Biochemist: The surface this minibinder covers is a patch of loops and helices, rich in histidine, tyrosine and charged side chains, on a uracil DNA glycosylase superfamily protein.

The target is: MTKAASEQVTSVGYLGAARPRLALYLPHRPNGLAQLARAPSSQELVAANSNHWRKIVTLLSKVTSPDADDWRSFRDEELFLQTALCFAPALSHTALWHWIGGKDNLKRFSTLNHHAQPLPDCPTVSIDPDRHLLLTPYPDYRQLSNSVVENIRTALGQHGFYRQ

The 69-residue starting binder is: GPYENLTDEELKLYFDPEEQYYLKKFKKEKPKLYKELFEKIKNAKNEIEFIGKDGKFYEALDKFMKENQ

Predicted complex (target, then binder):
Amino acid sequence: MTKAASEQVTSVGYLGAARPRLALYLPHRPNGLAQLARAPSSQELVAANSNHWRKIVTLLSKVTSPDADDWRSFRDEELFLQTALCFAPALSHTALWHWIGGKDNLKRFSTLNHHAQPLPDCPTVSIDPDRHLLLTPYPDYRQLSNSVVENIRTALGQHGFYRQ
Amino acid sequence: GPYENLTDEELKLYFDPEEQYYLKKFKKEKPKLYKELFEKIKNAKNEIEFIGKDGKFYEALDKFMKENQ
């Protein structure tokens, strides 16, 4: 049945904006997803979950914040108004950009066809600008260092991700 | 597996400085549990088992941090 495939604003598979600038796809749901889906909050997500969710929220904020230096305000005030977390292995039809975190997570997207190419200075990160697709290792601080985040932001910016 | 040669020092790189402080404390105060959990991480087959849904080491460290705030 494809009811969930057309839109995934449900407590079981989606958290954040209905039409996000970017959706981050992860293989696990956080604790408290039912409540978070109704009232998304970075603080509540982090408070109800392990520290790896704080790191996910941090990295998502650093990549997607329009102002790189203001990512903490973006995290706290705008993150889930502008972005979403998705836990089903199918691309959202309403997201502008798609970030699949994890090489093993990518394997779950069995029908995904893409031409993502590695970034010149960050070969563990690939981008497909025509499909608005960003492929990275699973988000953690070792794999997505500040330098890697800077390269991701440059690539997204070259393809119009940051409006103005 | 891909993490079988992971060292304590390499594991620390996945954590911020506050977490690294508690990781050291966790190892010192609960060394048997720490060793058991670290061996499970080293035997992870993929990113998902290492960091993702079966991240019992992160859950144990997080619980340890909350109990020792």

Structural biologist: All the structures and binding outcomes here are computed predictions, not measurements. Each variant is built on the best design so far, the incumbent, and compared with it.

Biochemist: Binder L13, in helix 1, rests against target R142. Would L13I be a step backward?

Structural biologist: Yes, predicted binding worsens sharply, and the binder has no reliable placement. Branching nearer the backbone may suit this helix or its packing poorly.

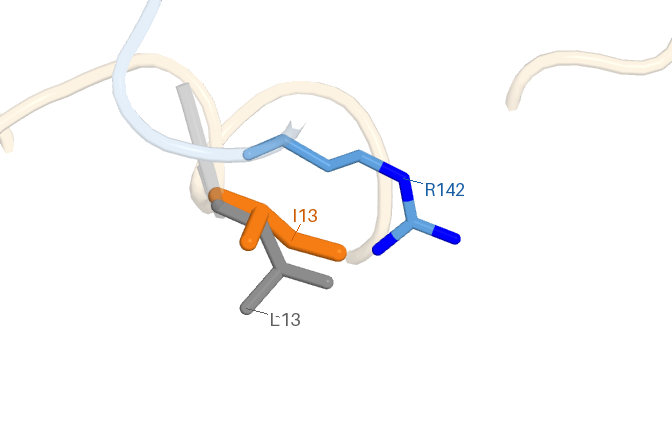
L13I beside target R142, with the old side chain gray, the new one orange and target residues blue. In every panel, a dashed line is a polar contact in that particular model; the text goes by what most predictions agree on, which may be fewer bonds.

Biochemist: Loop residue D16 forms a salt bridge with target R54 and touches Y141, while D62 in helix 4 touches target S50 and hydrogen-bonds to N51. How does D16A+D62M change predicted affinity?

Structural biologist: It falls steeply, leaving the docking uncertain. Removing both carboxylates probably costs polar contacts, though I can't divide the blame.

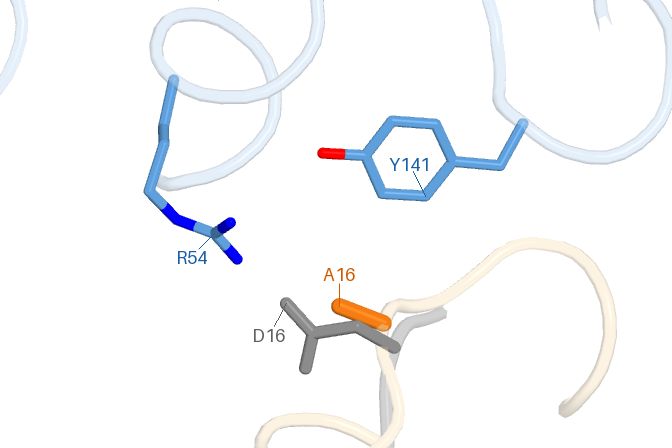
D16A overlaid on the incumbent's pose, with target R54 and Y141.

Biochemist: I48, in helix 4, lies against target P27 and D104. Suppose someone swaps in I48M. Is that an upgrade?

Structural biologist: No, a large predicted downgrade, with no dependable binding mode. Flexible methionine may fit less snugly than compact isoleucine.

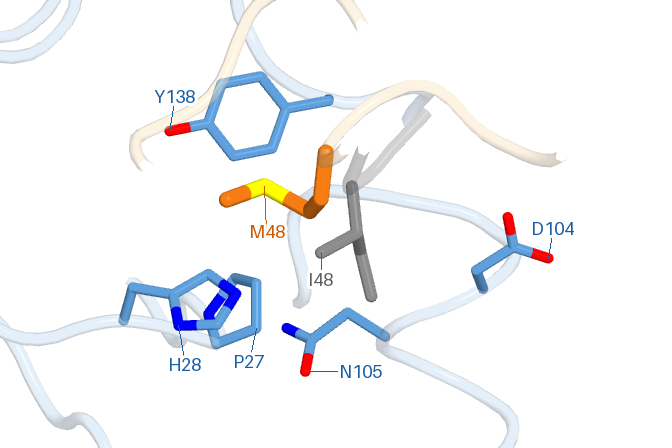
I48M among target P27, H28, D104, N105 and Y138.

Biochemist: G55, also in helix 4, makes no lasting target contact. If I drop G55M from the panel, am I missing a better binder?

Structural biologist: Yes, keep it; it is predicted to bind far better and becomes the incumbent. M55 nestles against target H28, H52 and W53, and binder I48 also gains contact with H28, though a few contacts elsewhere disappear. Methionine probably fills vacant space beside these rings, and it favors a helix more than glycine does.

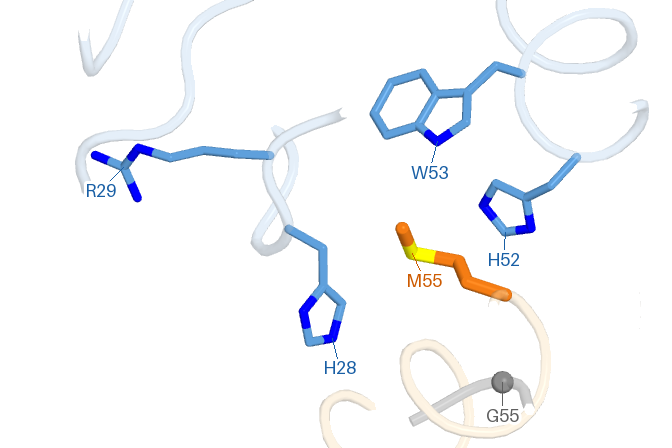
G55M with target H28, R29, H52 and W53.

Biochemist: Loop residue N46 grazes target D104. E47, in helix 4, touches target G102 and hydrogen-bonds to the backbone of K103 and D104, despite D104's like charge. Would N46V+E47R set us back?

Structural biologist: Yes, modelled binding is much worse, and no clear pose emerges. Arginine looks complementary to target D104, but cannot accept backbone hydrogen bonds as glutamate can, which may matter more. N46V could also contribute.

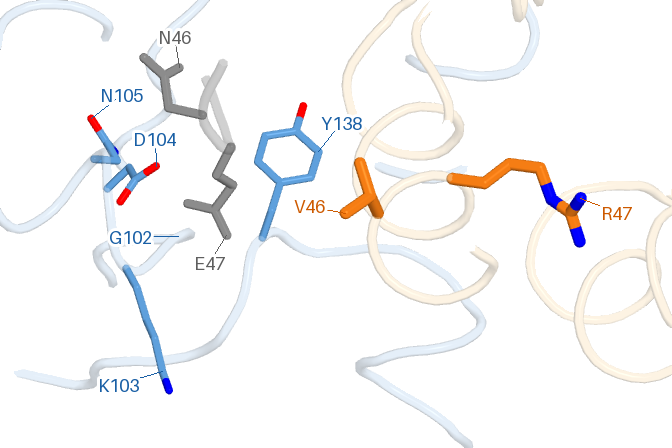
N46V+E47R overlaid on the incumbent's pose, with target G102, K103, D104, N105 and Y138.

Biochemist: I51, in helix 4, sits against target H28 and Y138. What does I51M do to predicted affinity?

Structural biologist: It falls. M51 touches target H52, Y138 and D140, but both it and binder I48 stop packing against target H28. Contacts gained elsewhere apparently don't compensate for that altered fit.

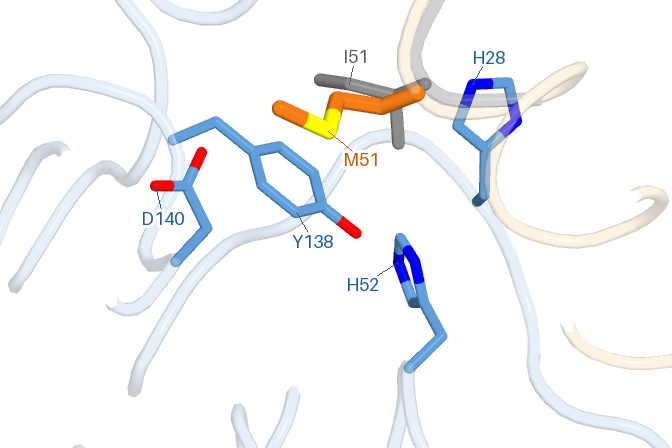
I51M with target H28, H52, Y138 and D140.

Biochemist: Loop residue L6 has no consistent target contact, and D62 now just leans on target S50. Would swapping in L6I+D62I be an upgrade?

Structural biologist: No, a severe predicted downgrade, without a trustworthy pose. A hydrophobic residue at 62 may suit that polar surface poorly, though L6I could also disturb the binder's fold.

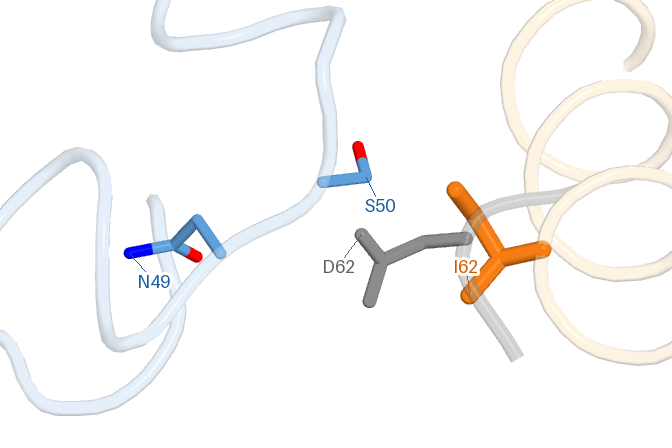
D62I near target N49 and S50.

Biochemist: Y58, in helix 4, lies against target N51, H52 and K55, hydrogen-bonding to the lysine. I'm tempted to drop Y58E. Would I miss a better binder?

Structural biologist: No, drop it; predicted binding declines greatly, and the placement becomes uncertain. Even beside a lysine, partly burying a carboxylate may cost more than it returns.

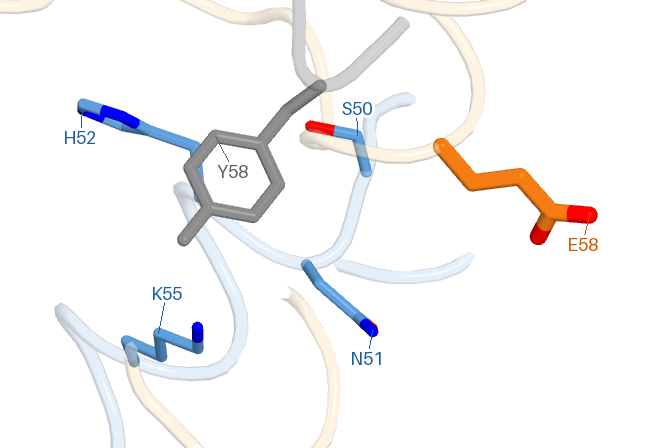
Y58E overlaid on the incumbent's pose, with target S50, N51, H52 and K55.

Biochemist: E36 and E39, in helix 3, lack steady target contacts, while Y58 has those just described. Would E36K+E39K+Y58N be a step backward?

Structural biologist: Yes, predicted binding worsens greatly. N58 still touches target N51 and H52 but loses K55. Either that change or the two charge reversals could be responsible; this variant doesn't separate them.

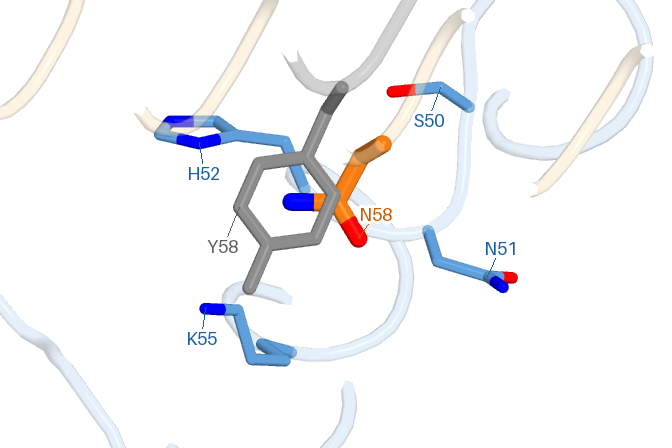
Y58N with target S50, N51, H52 and K55.

Biochemist: I48 now contacts target P27, H28, D104 and R108, while binder N46 skims D104 and binder Y58 covers target N51, H52 and K55. Describe the predicted affinity change from N46S+I48T+Y58E.

Structural biologist: It drops sharply, with no convincing docking. Y58E is already damaging alone, so this says little about the other two substitutions.

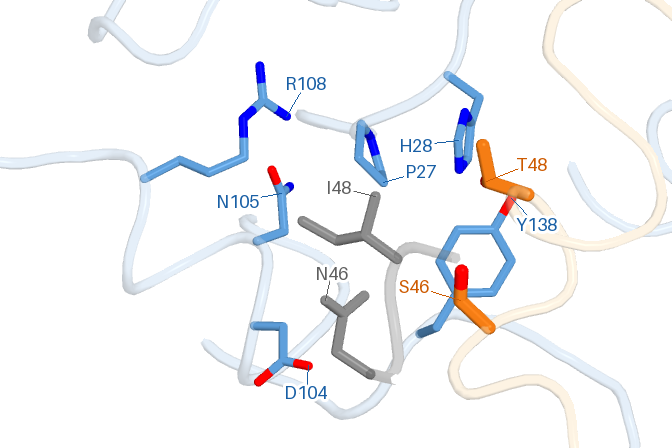
N46S+I48T overlaid on the incumbent's pose, with target P27, H28, D104, N105, R108 and Y138.

Biochemist: Loop residue F15 brushes target K55, and E47 holds the target backbone at K103 and D104. Suppose someone makes F15V+E47I. An upgrade?

Structural biologist: No, a major predicted downgrade, and the pose is unresolved. Isoleucine's side chain cannot make those hydrogen bonds, a plausible cause, although F15V may share responsibility.

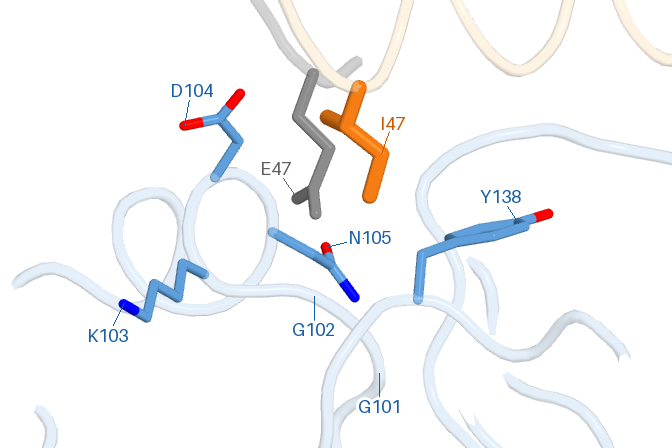
E47I with target G101, G102, K103, D104, N105 and Y138.

Biochemist: Y58 hydrogen-bonds to target K55, and its helix neighbor E59 to target N31. Would leaving out Y58D+E59K mean missing a better binder?

Structural biologist: No, leave it out; it is expected to bind far worse. D58 forms a salt bridge with target K55, and K59 only grazes target S50. The pose shifts, and binder Y14 and E19 lose their bonds to K55, so the new bridge may come at the expense of existing interactions.

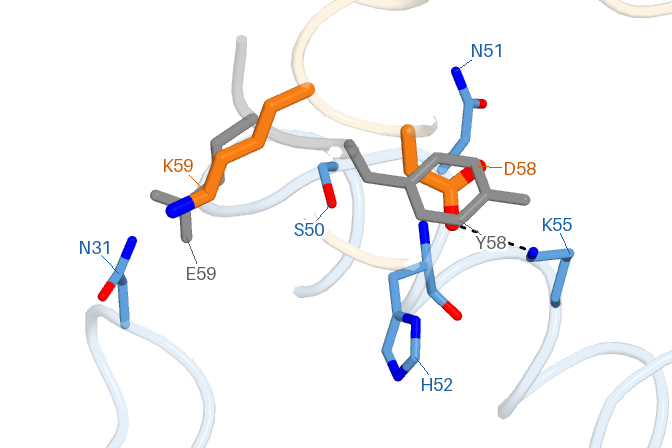
Y58D+E59K with target N31, S50, N51, H52 and K55.

Biochemist: With M55 present, I48 touches target P27, H28, D104 and R108, and its backbone bonds to H28. Would I48M be a step backward in this setting?

Structural biologist: Yes, predicted binding worsens. M48 retains only target P27, and hydrogen bonds from binder G52 to target H28 and binder E59 to target N31 disappear. Isoleucine's shape seems to help seat this helix.

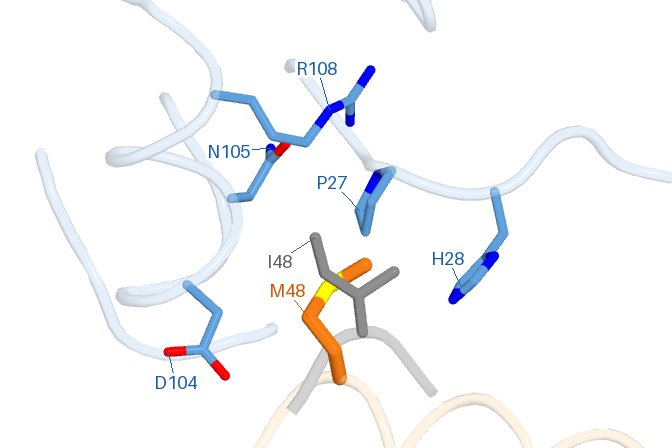
I48M with target P27, H28, D104, N105 and R108.

Biochemist: E10, in helix 1, just reaches target R142, and D54, in helix 4, hydrogen-bonds to target H52. How does predicted affinity respond to E10D+D54E?

Structural biologist: It rises, and both substitutions join the incumbent. D10 has no steady target contact, while E54 keeps the bond to target H52. The contacts don't explain the gain.

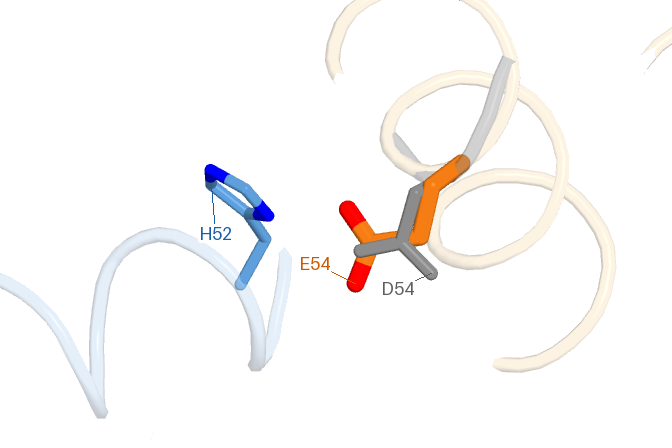
D54E beside target H52.

Biochemist: E47 bonds to the target backbone at K103 and D104, E54 to target H52, and E59 to target N31. Would E47S+E54F+E59V be an upgrade?

Structural biologist: No, a steep predicted downgrade, with no secure placement. Three hydrogen-bonding carboxylates go at once. Serine may be too short to replace E47, but its effect isn't isolated.

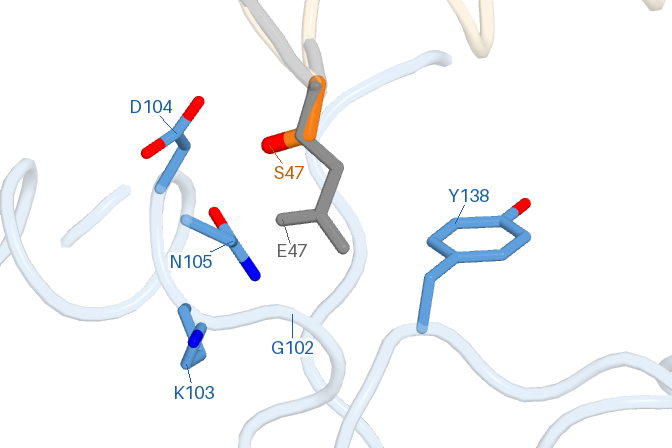
E47S overlaid on the incumbent's pose, with target G102, K103, D104, N105 and Y138.

Biochemist: F15 skims target K55; E19, in helix 2, pairs with that lysine and bonds to target N51; I48 contacts target P27, H28, D104 and R108. If I drop F15S+E19H+I48Y, do I lose a better binder?

Structural biologist: No, computed binding declines sharply. S15 has no stable contact, and H19 merely brushes target N51. Y48 touches target P27 and H28 but loses D104 and R108. The missing salt bridge at 19 and the altered packing could both matter.

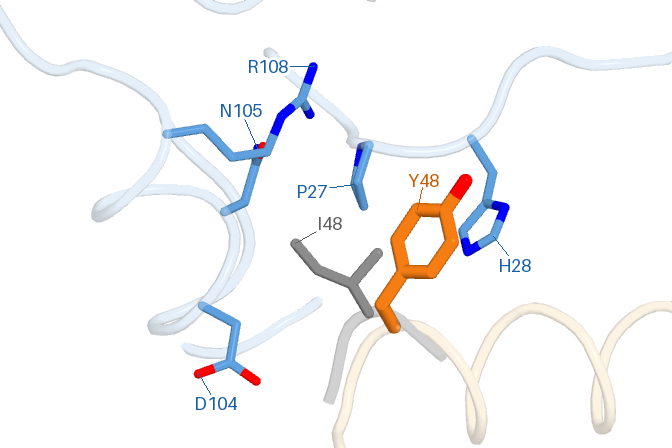
I48Y with target P27, H28, D104, N105 and R108.

Biochemist: K53, in helix 4, has no persistent target contact in the incumbent. Would K53E be a step backward?

Structural biologist: No, the prediction is more like standing still. E53 doesn't engage the target either, probably why the reversal is tolerated. The incumbent keeps K53.

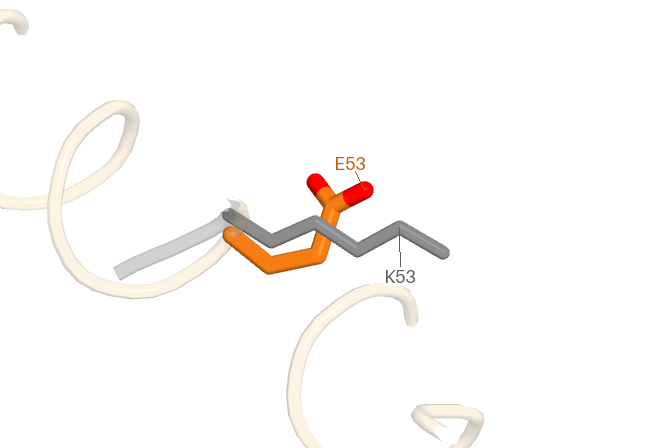
K53E, with no target residue close enough to draw.

Biochemist: D10 has no steady partner, E54 bonds to target H52, and Y58 touches target N51 and H52 and bonds to K55. Describe the predicted affinity change from D10E+E54L+Y58N.

Structural biologist: It rises, making this the incumbent. E10 forms a salt bridge with target R142, and binder L13 gains packing and a backbone hydrogen bond there. L54 has no steady target contact, while N58 retains target H52 and K55. A closer hold on R142 may outweigh the hydrogen bonds lost, but no single substitution can take the credit.

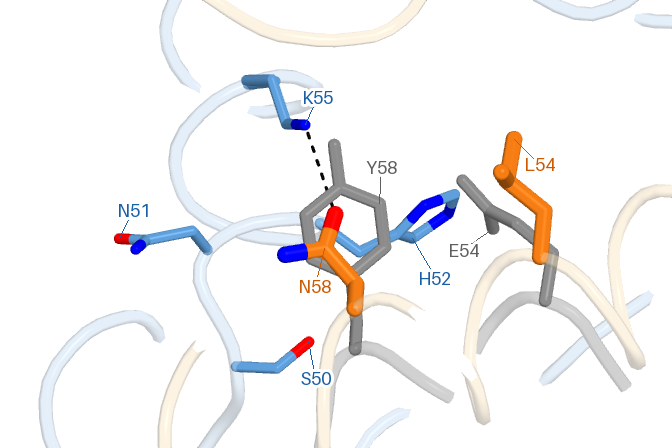
E54L+Y58N with target S50, N51, H52 and K55.

Biochemist: E19 now forms salt bridges with target R54 and K55, while N58 touches target H52 and bonds to K55. Suppose someone swaps in E19H+N58E. Is that an upgrade?

Structural biologist: No, a large predicted downgrade. H19 rests on target N51 and loses both bridges. E58 pairs with target K55, but binder L13, D16 and D62 each lose a contact. An acid at 58 seems a poor replacement for one at 19.

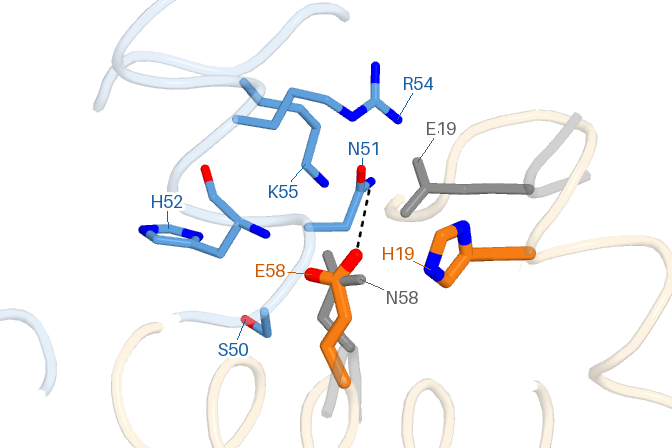
E19H+N58E with target S50, N51, H52, R54 and K55.

Biochemist: Which design comes out best overall?

Structural biologist: The one carrying D54L+G55M+Y58N relative to the start, with position 10 back to glutamate. It is predicted to bind far better than the starting binder, with a confidently modelled interface.

Its sequence is: GPYENLTDEELKLYFDPEEQYYLKKFKKEKPKLYKELFEKIKNAKNEIEFIGKLMKFNEALDKFMKENQ

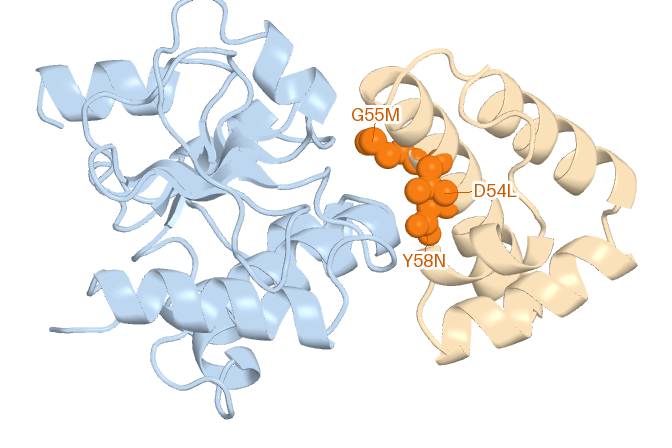
The final complex, with the target pale blue, the binder pale orange and side chains that differ from the start as orange spheres.

Biochemist: So what does this target want from a binder?

Structural biologist: The predictions favor hydrophobic packing from helix 4, bordered by polar contacts. The clearest evidence supports methionine at 55, against target H28, H52 and W53, and isoleucines at 48 and 51, against the target's P27, H28 and Y138 region. Leucine is preferred at 13, beside target R142.

They also favor keeping the binder's acids: E47 at the backbone of target K103 and D104, D16 and E19 at the target's R54 and K55 patch, D62 at target N51, and E10 at target R142. That evidence is less direct, since these positions change only in combinations. At 58, neutral tyrosine or asparagine can serve, depending on the accompanying substitutions.

They disfavor methionine at 48 or 51, isoleucine at 13, and an acid at 58, even when it forms a salt bridge with target K55.